# Designing a minibinder against an RNase H family protein from Enterocloster lavalensis

Target sequence: MNRLTSQVNISITATPSKYCAVLAVEKGGTVHKKVVAEDRKASINSNTLQAAIAALKALNRPCMLDIYVNNDYMTGPIRNGWLTEWQRNGWRNARGREVKNRGQWQELAALMAPHSIRLTCTRDV

Starting minibinder sequence: SRRKLRRYMRELEEALEDSDDDPELQKFKEMLADFAADFEDGEEDEETVREFRRFLRRYRRILKRKKGKRAERILKLIKLLAREARKLR

Here is the predicted structure of the unmutated complex.
Amino acid sequence: MNRLTSQVNISITATPSKYCAVLAVEKGGTVHKKVVAEDRKASINSNTLQAAIAALKALNRPCMLDIYVNNDYMTGPIRNGWLTEWQRNGWRNARGREVKNRGQWQELAALMAPHSIRLTCTRDV
Amino acid sequence: SRRKLRRYMRELEEALEDSDDDPELQKFKEMLADFAADFEDGEEDEETVREFRRFLRRYRRILKRKKGKRAERILKLIKLLAREARKLR
């Protein structure tokens, strides 16, 4: 019995003036792409979150997601379980301050919940 | 620009990746990520820089008491970061 969830690759880039997410799925040997992009004046970190939010809003069913971002801002809290802890502790970070971009993180967490997600930072190291 | 600072912070985050066994290093990792987010945006004020320097001094002392190659690598990176942090003023 084959009940495979769709595999979607999402590539995110962000600058202080815009964000771009490219969603790609291979079906029957053909790659289908969708680009989500918007001019937005914000920090790179806020635009990274917004790109992820916009990309996930473009999905209409649970998917297996490989998400590629160009910095570690988004990947760290998700991989280390800090996002889950923030939801439990009233959105306080390790320095005792309200988590920056809390509203975007809350929205992203809700959008991520139905999916299986793997995160990769593509910044050269 | 602050390329060296960001590079050393990334290397330090990598060195701390396998630290689930040490609660002090787990807290170090989370605090470092908070500072890295501020510096990645280029939005650091004088208070944040002073706080970062104090944070590095605290963990330098903690790491001096630990043994092993992981602790040695982390301590080296803390020292490099401290040098770069003094240049931010």
């Amino acid at each position: 019995m084959n009940r495979l969830t769709s595999q979607v690759n999402i590539s995110i880039t962000a600058t202080p003036s815009k964000y771009c997410a490219v969603l790609a799925v291979e079906k029957g040997g053909t790659v289908h792409k969708k680009v989500v992009a918007e001019d937005r004046k914000a920090s790179i970190n806020s635009n990274t979150l917004q790109a992820a939010i916009a990309a996930l809003k473009a999905l209409n069913r649970p998917c297996m997601l490989d998400i590629y971002v160009n910095n570690d801002y988004m990947t760290g809290p998700i991989r280390n379980g800090w996002l889950t802890e923030w939801q439990r502790n009233g959105w306080r970070n390790a320095r005792g301050r309200e988590v920056k971009n809390r509203g975007q993180w809350q929205e992203l967490a809700a959008l991520m919940a139905p999916h299986s997600i793997r995160l990769t930072c593509t910044r050269d190291v | 620009s602050r390329r060296k600072l960001r590079r050393y912070m990334r290397e330090l985050e990598e060195a701390l990746e396998d630290s689930d066994d040490d609660p002090e290093l787990q807290k170090f990792k989370e605090m470092l990520a908070d500072f890295a987010a501020d510096f990645e945006d280029g939005e650091e004020d004088e208070e944040t820089v002073r706080e970062f320097r104090r944070f590095l001094r605290r963990y330098r002392r903690i790491l001096k008491r630990k043994k092993g190659k992981r602790a040695e690598r982390i301590l080296k990176l803390i020292k490099l970061l401290a040098r770069e942090a003094r240049k931010l003023r």

Every structure and every gain, loss or tie described here was computed, not measured.

## 1. Glu14Arg/Phe35Ala

Binder Glu14, in helix 1, had no stable contact with the target, while Phe35, in helix 2, rested against target Arg95. Predicted binding was far weaker than for the starting design, which remained the running best. The candidate had no reliable placement on the target. Losing the aromatic surface beside the arginine may have been responsible, although the charge reversal could also have contributed.

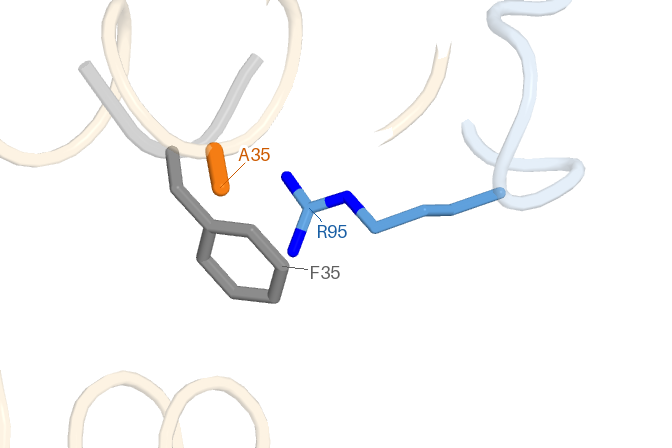
Phe35Ala beside target Arg95, with the old side chain gray, the new one orange and the target's residues blue. Only one of the repeated predictions is pictured each time, with dashes for its possible hydrogen bonds; the text follows the consensus of the predictions, so the two can differ.

## 2. Phe35Tyr/Asp41Gly

Binder Phe35 lay against target Arg95. Asp41, in the loop after helix 2, hydrogen-bonded to target Ser43 and Asn45 and formed a salt bridge with Lys100. The modelled interface was essentially unchanged, and neither mutation was kept. Tyr35 preserved the ring contact, while Gly41 bonded to target Asn45 through its backbone, suggesting that the aspartate side chain was dispensable here.

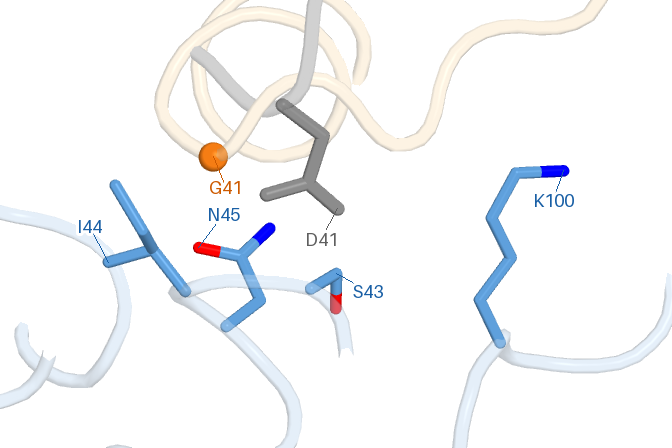
Asp41Gly with target Ser43, Ile44, Asn45 and Lys100.

## 3. Glu13Met

Binder Glu13, in helix 1, sat close to another negative charge, target Asp72. The mutation was predicted to improve binding, and this candidate became the running best. Met13 made no lasting target contact, and binder Asp41 lost touch with target Asn45. The benefit therefore probably came from removing charge repulsion.

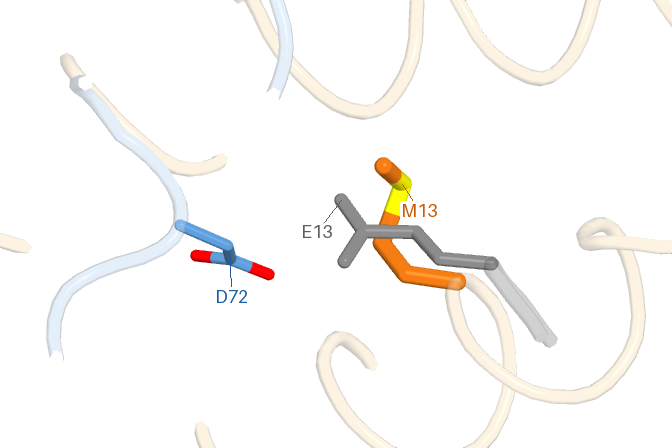
Glu13Met near target Asp72.

## 4. Asp34Trp/Phe35Ala

In helix 2, binder Asp34 touched target Asn93 and Arg95 and hydrogen-bonded to the Ala94 backbone, while Phe35 also contacted Arg95. The modelled interface deteriorated sharply, and the pair was discarded. No dependable binding geometry emerged. Tryptophan may have been too large to sit against this target loop, but the simultaneous loss of the Phe35 ring confounded the result.

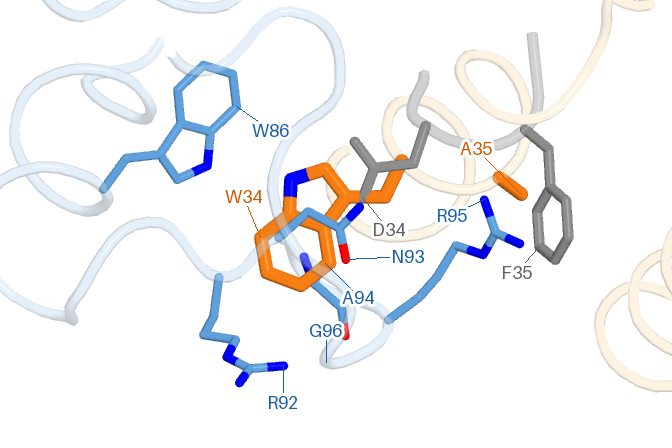
Asp34Trp/Phe35Ala laid onto the earlier design's pose, near target Asn93, Ala94 and Arg95.

## 5. Met31Asp/Ala33Glu

In the running best, binder Met31 contacted target Arg95 and Ala33 lay against target Trp82, both from helix 2. This candidate was greatly inferior by the score and was dropped. Its position on the target was uncertain. Both mutations put a carboxylate, which is costly to strip of water, where a nonpolar side chain had packed, so either could have been harmful.

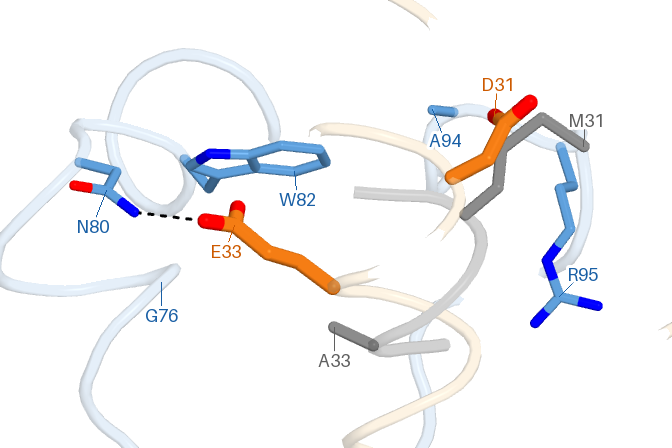
Met31Asp/Ala33Glu near target Trp82, Ala94 and Arg95.

## 6. Asp38Trp/Asp41Leu

Binder Asp38, in helix 2, formed salt bridges with target Arg95 and Lys100, and loop residue Asp41 hydrogen-bonded to target Ser43. Predicted binding became much weaker, leaving the running best in place. The candidate could not be placed with confidence. Bulky hydrophobic residues presumably suited this polar, positively charged surface poorly, though their separate effects were unknown.

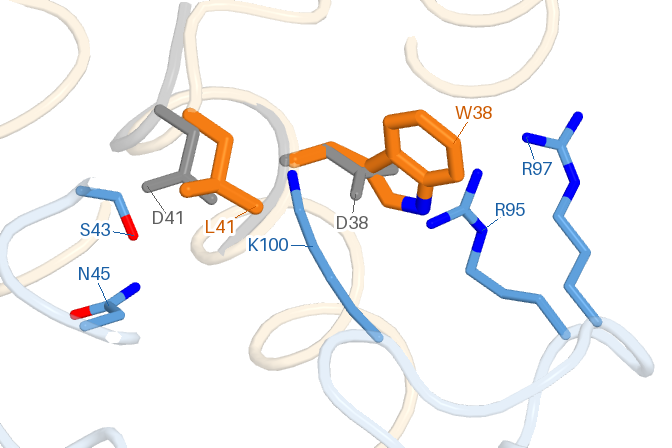
Asp38Trp/Asp41Leu laid onto the earlier design's pose, near target Ser43, Arg95 and Lys100.

## 7. Glu30Arg/Asp34Arg

Binder Glu30, in helix 2, touched target Trp82 and Ala94, and Asp34 met the target loop from Asn93 to Arg95. Together the mutations were predicted to impair binding severely, and they were rejected. No credible bound arrangement remained. Two long, positive side chains near target Arg95 and Arg97 plausibly brought both repulsion and crowding.

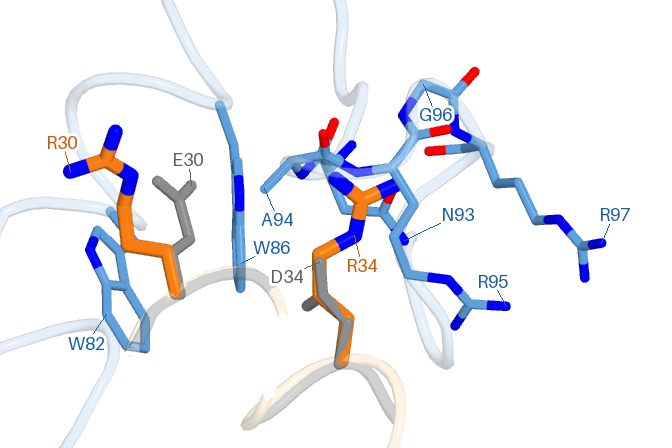
Glu30Arg/Asp34Arg laid onto the earlier design's pose, near target Trp82, Ala94, Arg95 and Arg97.

## 8. Asp34Ser/Asp41Asn

Binder Asp34 contacted target Asn93 and Arg95 and bonded to the Ala94 backbone, while Asp41 bonded to target Ser43. The modelled interface improved, and both mutations entered the running best.

Ser34 now lay against target Arg95, hydrogen-bonding to it through side chain and backbone. Asn41 touched target Ile44 and bonded to Asn45. The binder also shifted: its Glu40 gained hydrogen bonds to target Asn45 and the Asp72 backbone, while its Lys29 and Glu30 left target Trp82. The compact, neutral polar residues apparently allowed a better seating, but neither could be credited alone.

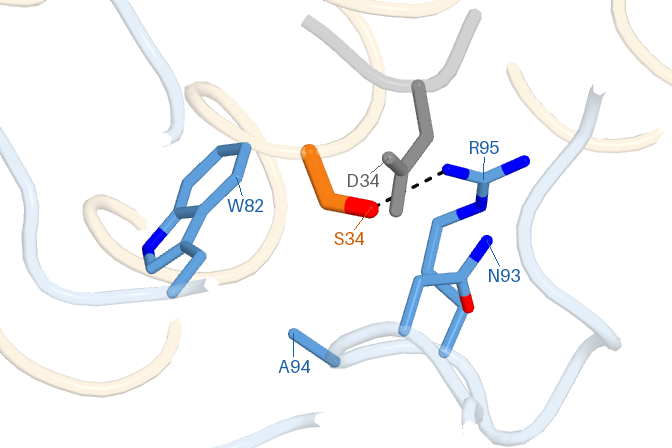
Asp34Ser with target Trp82, Asn93, Ala94 and Arg95.

## 9. Lys27Glu

Binder Lys27, in helix 2, only grazed target Ala94. Reversing its charge left predicted binding about the same, and the mutation was not retained. Glu27 had no persistent target contact, consistent with a peripheral position. Elsewhere, binder Glu47 gained a salt bridge with target Arg97 while binder Glu40 approached the like-charged target Asp72, changes that may have offset each other.

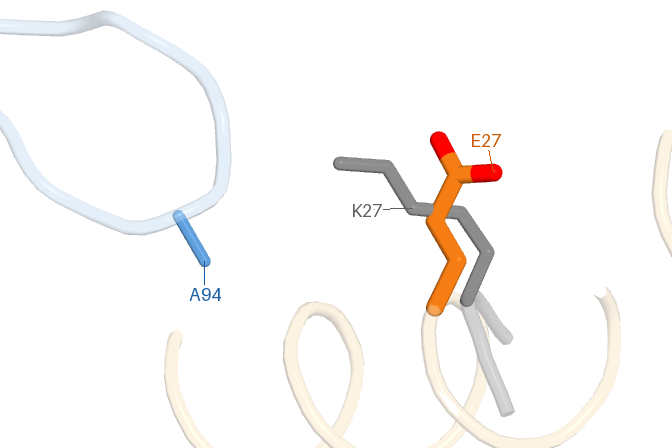
Lys27Glu near target Ala94.

## 10. Asn41Tyr

Binder Asn41 sat against target Ile44 and hydrogen-bonded to Asn45. With tyrosine there, the candidate was far inferior by the score and was set aside. It had no well-defined docking position. The large ring probably could not fit where the smaller amide had bonded, in keeping with the earlier tolerance of glycine and the poor result of the pair containing leucine.

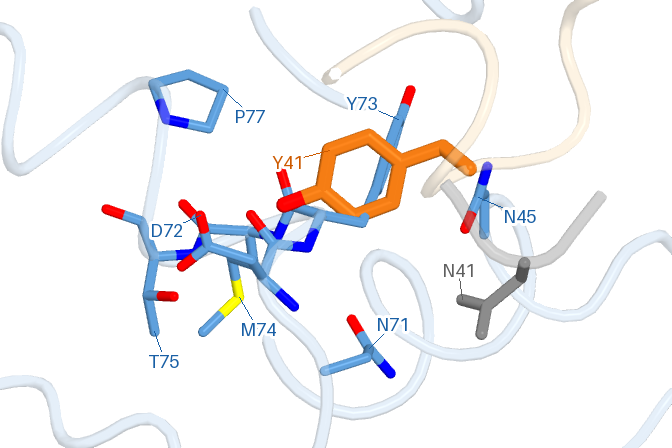
Asn41Tyr laid onto the earlier design's pose, near target Asn45, Asp72 and Tyr73.

## 11. Glu51Asn

From helix 3, binder Glu51 formed salt bridges with target Arg95 and Arg97. The modelled interface deteriorated drastically, so glutamate stayed. No trustworthy complex was obtained. Asparagine is shorter and uncharged, and this single mutation suggested that a carboxylate able to reach the arginine pair was a major anchor.

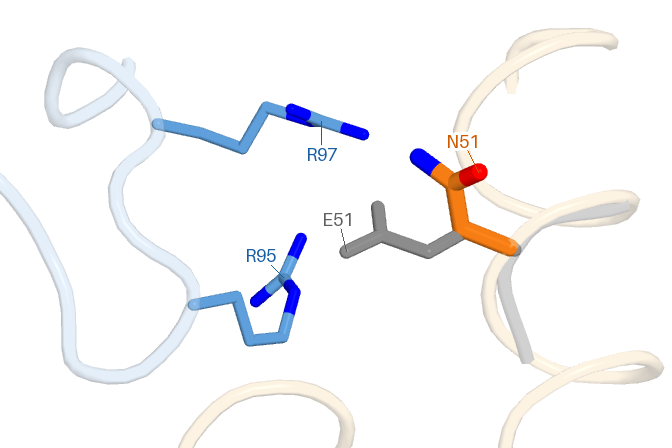
Glu51Asn laid onto the earlier design's pose, near target Arg95 and Arg97.

## 12. Ala37Ser/Glu43Asp

Binder Ala37, in helix 2, touched target Trp82. Binder Glu43, in the following loop, lay along target Ser43, Ile44 and Asn45 and hydrogen-bonded with each. Predicted binding was stronger, and the candidate took over as the running best.

Ser37 still met target Trp82, while Asp43 kept a hydrogen bond to target Ser43 and contact with Asn45. The contacts did not explain the gain, since some were lost. The shorter acid may have been easier to hold in place, but the serine could equally have mattered.

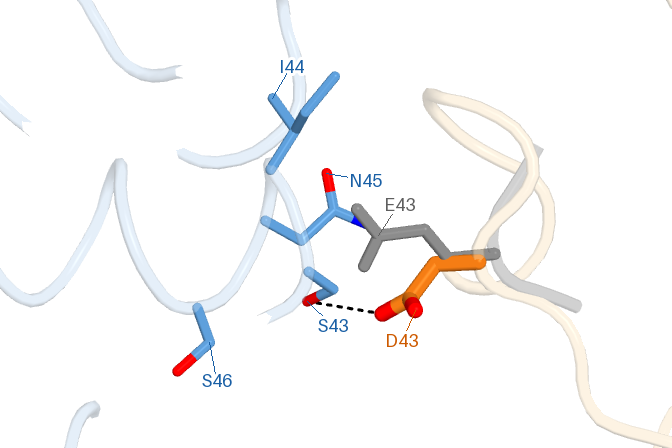
Glu43Asp with target Ser43, Ile44, Asn45 and Ser46.

## 13. Lys4Arg/Lys27Arg

Binder Lys4, in helix 1, did not engage the target, while Lys27 by now hydrogen-bonded to the backbone of target Ala94. The candidate was roughly level by the score and was not adopted. Arg4 remained uninvolved and Arg27 made the same backbone bond. Both exchanges preserved charge and hydrogen-bond donors, which likely accounted for the tie.

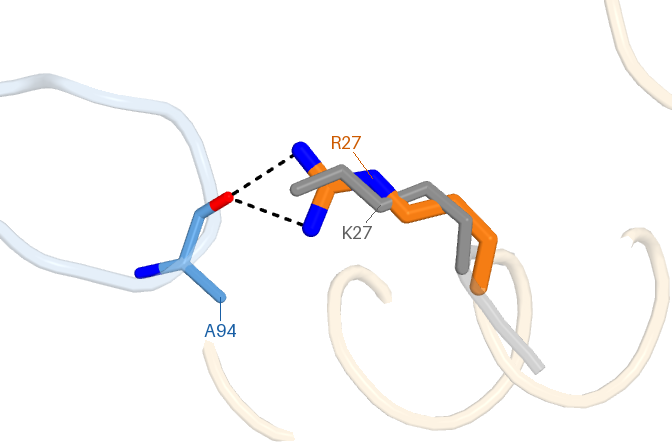
Lys27Arg beside target Ala94.

## 14. Lys27Arg/Asn41Asp

Binder Lys27 bonded to the target Ala94 backbone, and Asn41 engaged target Ile44 and Asn45. This pair was predicted to impair binding greatly and was not carried forward.

Arg27 kept its bond, but Asp41 exchanged the asparagine's contacts for a salt bridge with target Lys100. The binder moved, separating its Ser37 from target Trp82 and its Glu40 from target Asn45 and Tyr73. Because Arg27 had just been tolerated, Asp41 was the likelier cause.

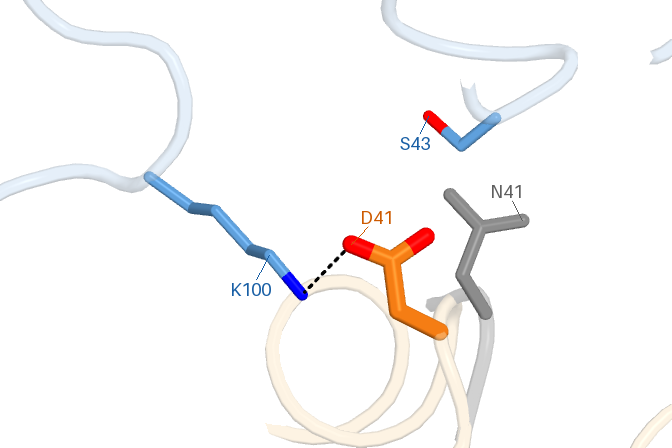
Asn41Asp with target Ser43 and Lys100, the old binder laid onto the new pose.

## 15. Lys29His/Asn41Asp

Binder Lys29, in helix 2, had no regular target partner, while Asn41 touched target Ile44 and bonded to Asn45. The modelled interface deteriorated, and the running best stood.

His29 bonded to target Asn80 and contacted Trp82, and Asp41 reached target Ser43, Asn45 and Lys100. However, the binder shifted, losing the bonds from its Lys27 to target Ala94 and from its Ser34 backbone to target Arg95. Binder Arg10 also approached the like-charged target Arg123. The new contacts seemingly failed to compensate for this displacement.

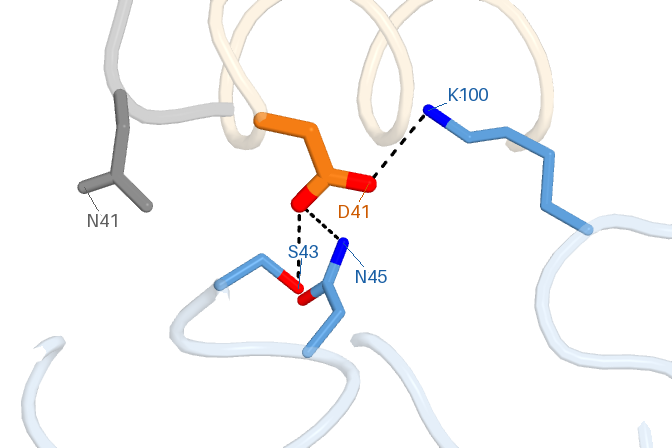
Asn41Asp with target Ser43, Asn45 and Lys100, the old binder laid onto the new pose.

## 16. Phe28Ala/Asn41Asp

Binder Phe28, in helix 2, made no sustained target contact, whereas Asn41 met target Ile44 and Asn45. Predicted binding was weaker, and both mutations were discarded. Ala28 likewise had no target partner. Asp41 paired with target Lys100, and the repositioned binder lost contacts with target Ala94 and Arg95. The recurring shift implicated aspartate, although removing the phenylalanine might also have disturbed the binder's own packing.

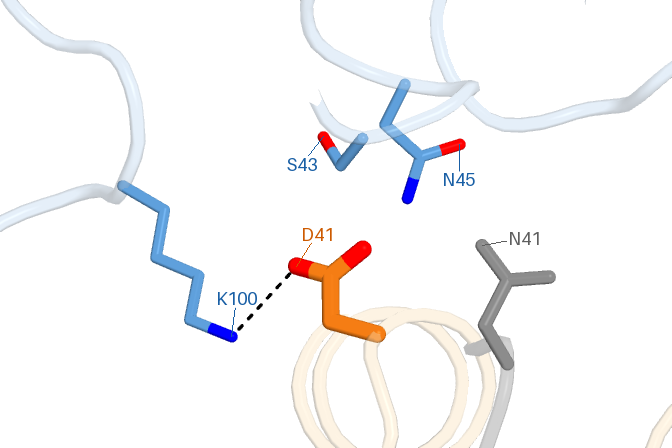
Asn41Asp near target Ser43, Asn45 and Lys100, with the old binder laid onto the new pose.

## 17. Phe35Asn

The ring of binder Phe35 leaned on target Arg95. Replacing it with asparagine was predicted to impair binding severely, so phenylalanine was retained. The candidate found no convincing placement. Since tyrosine had been tolerated and both alanine-containing pairs had fared badly, this position appeared to need an aromatic ring, whose broad face suits an arginine side chain.

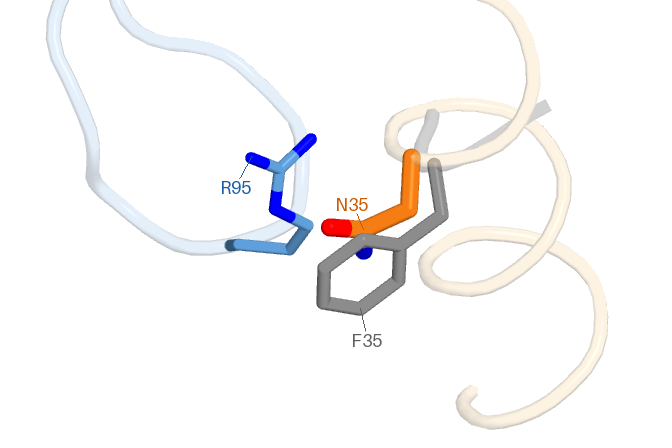
Phe35Asn laid onto the earlier design's pose, beside target Arg95.

## 18. Glu14Asp/Asn41Asp

Binder Glu14 had no steady partner on the target, and Asn41 contacted target Ile44 and Asn45. By the score, this candidate was much inferior, and the running best was unchanged.

Asp14 made no lasting contact either. Asp41 touched target Ser43 and bonded to Asn45, but the binder shifted again, giving up contacts with target Ala94, Arg95 and Trp82 through its Lys27, Ser34 and Ser37. Asn41Asp was never tested alone, yet every candidate carrying it moved and lost ground, suggesting that the neutral amide helped maintain the favored orientation.

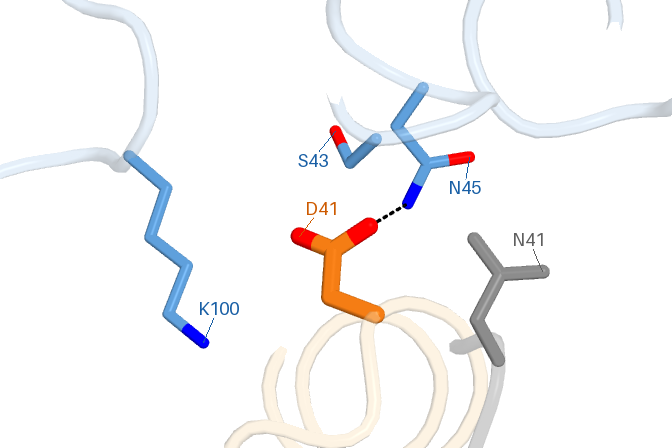
Asn41Asp and target Ser43, Asn45 and Lys100, with the old binder laid onto the new pose.

## What the predictions favored

The overall best was candidate 12, carrying Glu13Met/Asp34Ser/Ala37Ser/Asp41Asn/Glu43Asp. Its interface was confidently modelled, and its predicted binding was far stronger than that of the starting design.

Final sequence: SRRKLRRYMRELMEALEDSDDDPELQKFKEMLASFASDFENGDEDEETVREFRRFLRRYRRILKRKKGKRAERILKLIKLLAREARKLR

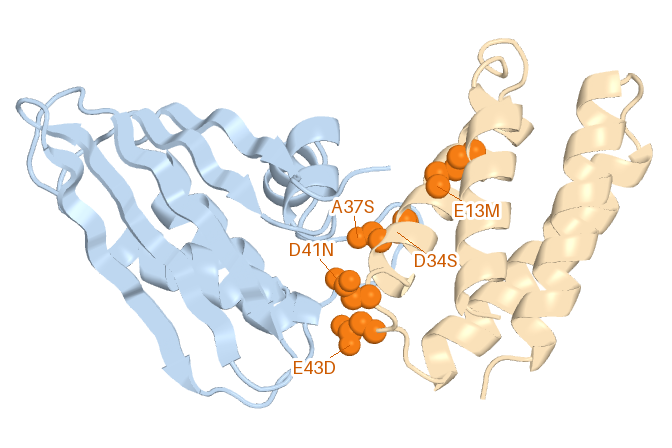
The final complex, with the target pale blue, the binder pale orange and the side chains that differ from the start as orange spheres.

The predictions favored a binder organized around target Arg95 and Arg97. Single mutations gave the clearest support to an aromatic ring at binder position 35 and a glutamate at 51. Binder Met31 and Ser34 added packing and hydrogen bonds at Arg95, while Asp38 and Glu47 supplied further negative charge. Small residues at binder positions 33 and 37 lay against target Trp82.

In the binder's loop, the favored combination was neutral Asn41 and short, acidic Asp43 facing target Ser43 to Asn45, with Glu40 bridging to target Arg123. Binder position 27 tolerated either charge, and position 13 did better without an acid near target Asp72.

The predictions argued against losing the ring at binder position 35 or the acid at 51, and against bulk at 41. On evidence from paired mutations only, they also disfavored tryptophan at 34 or 38, arginines at 30 and 34, acids at 31 and 33, and a return to aspartate at 41, even where it offered a salt bridge.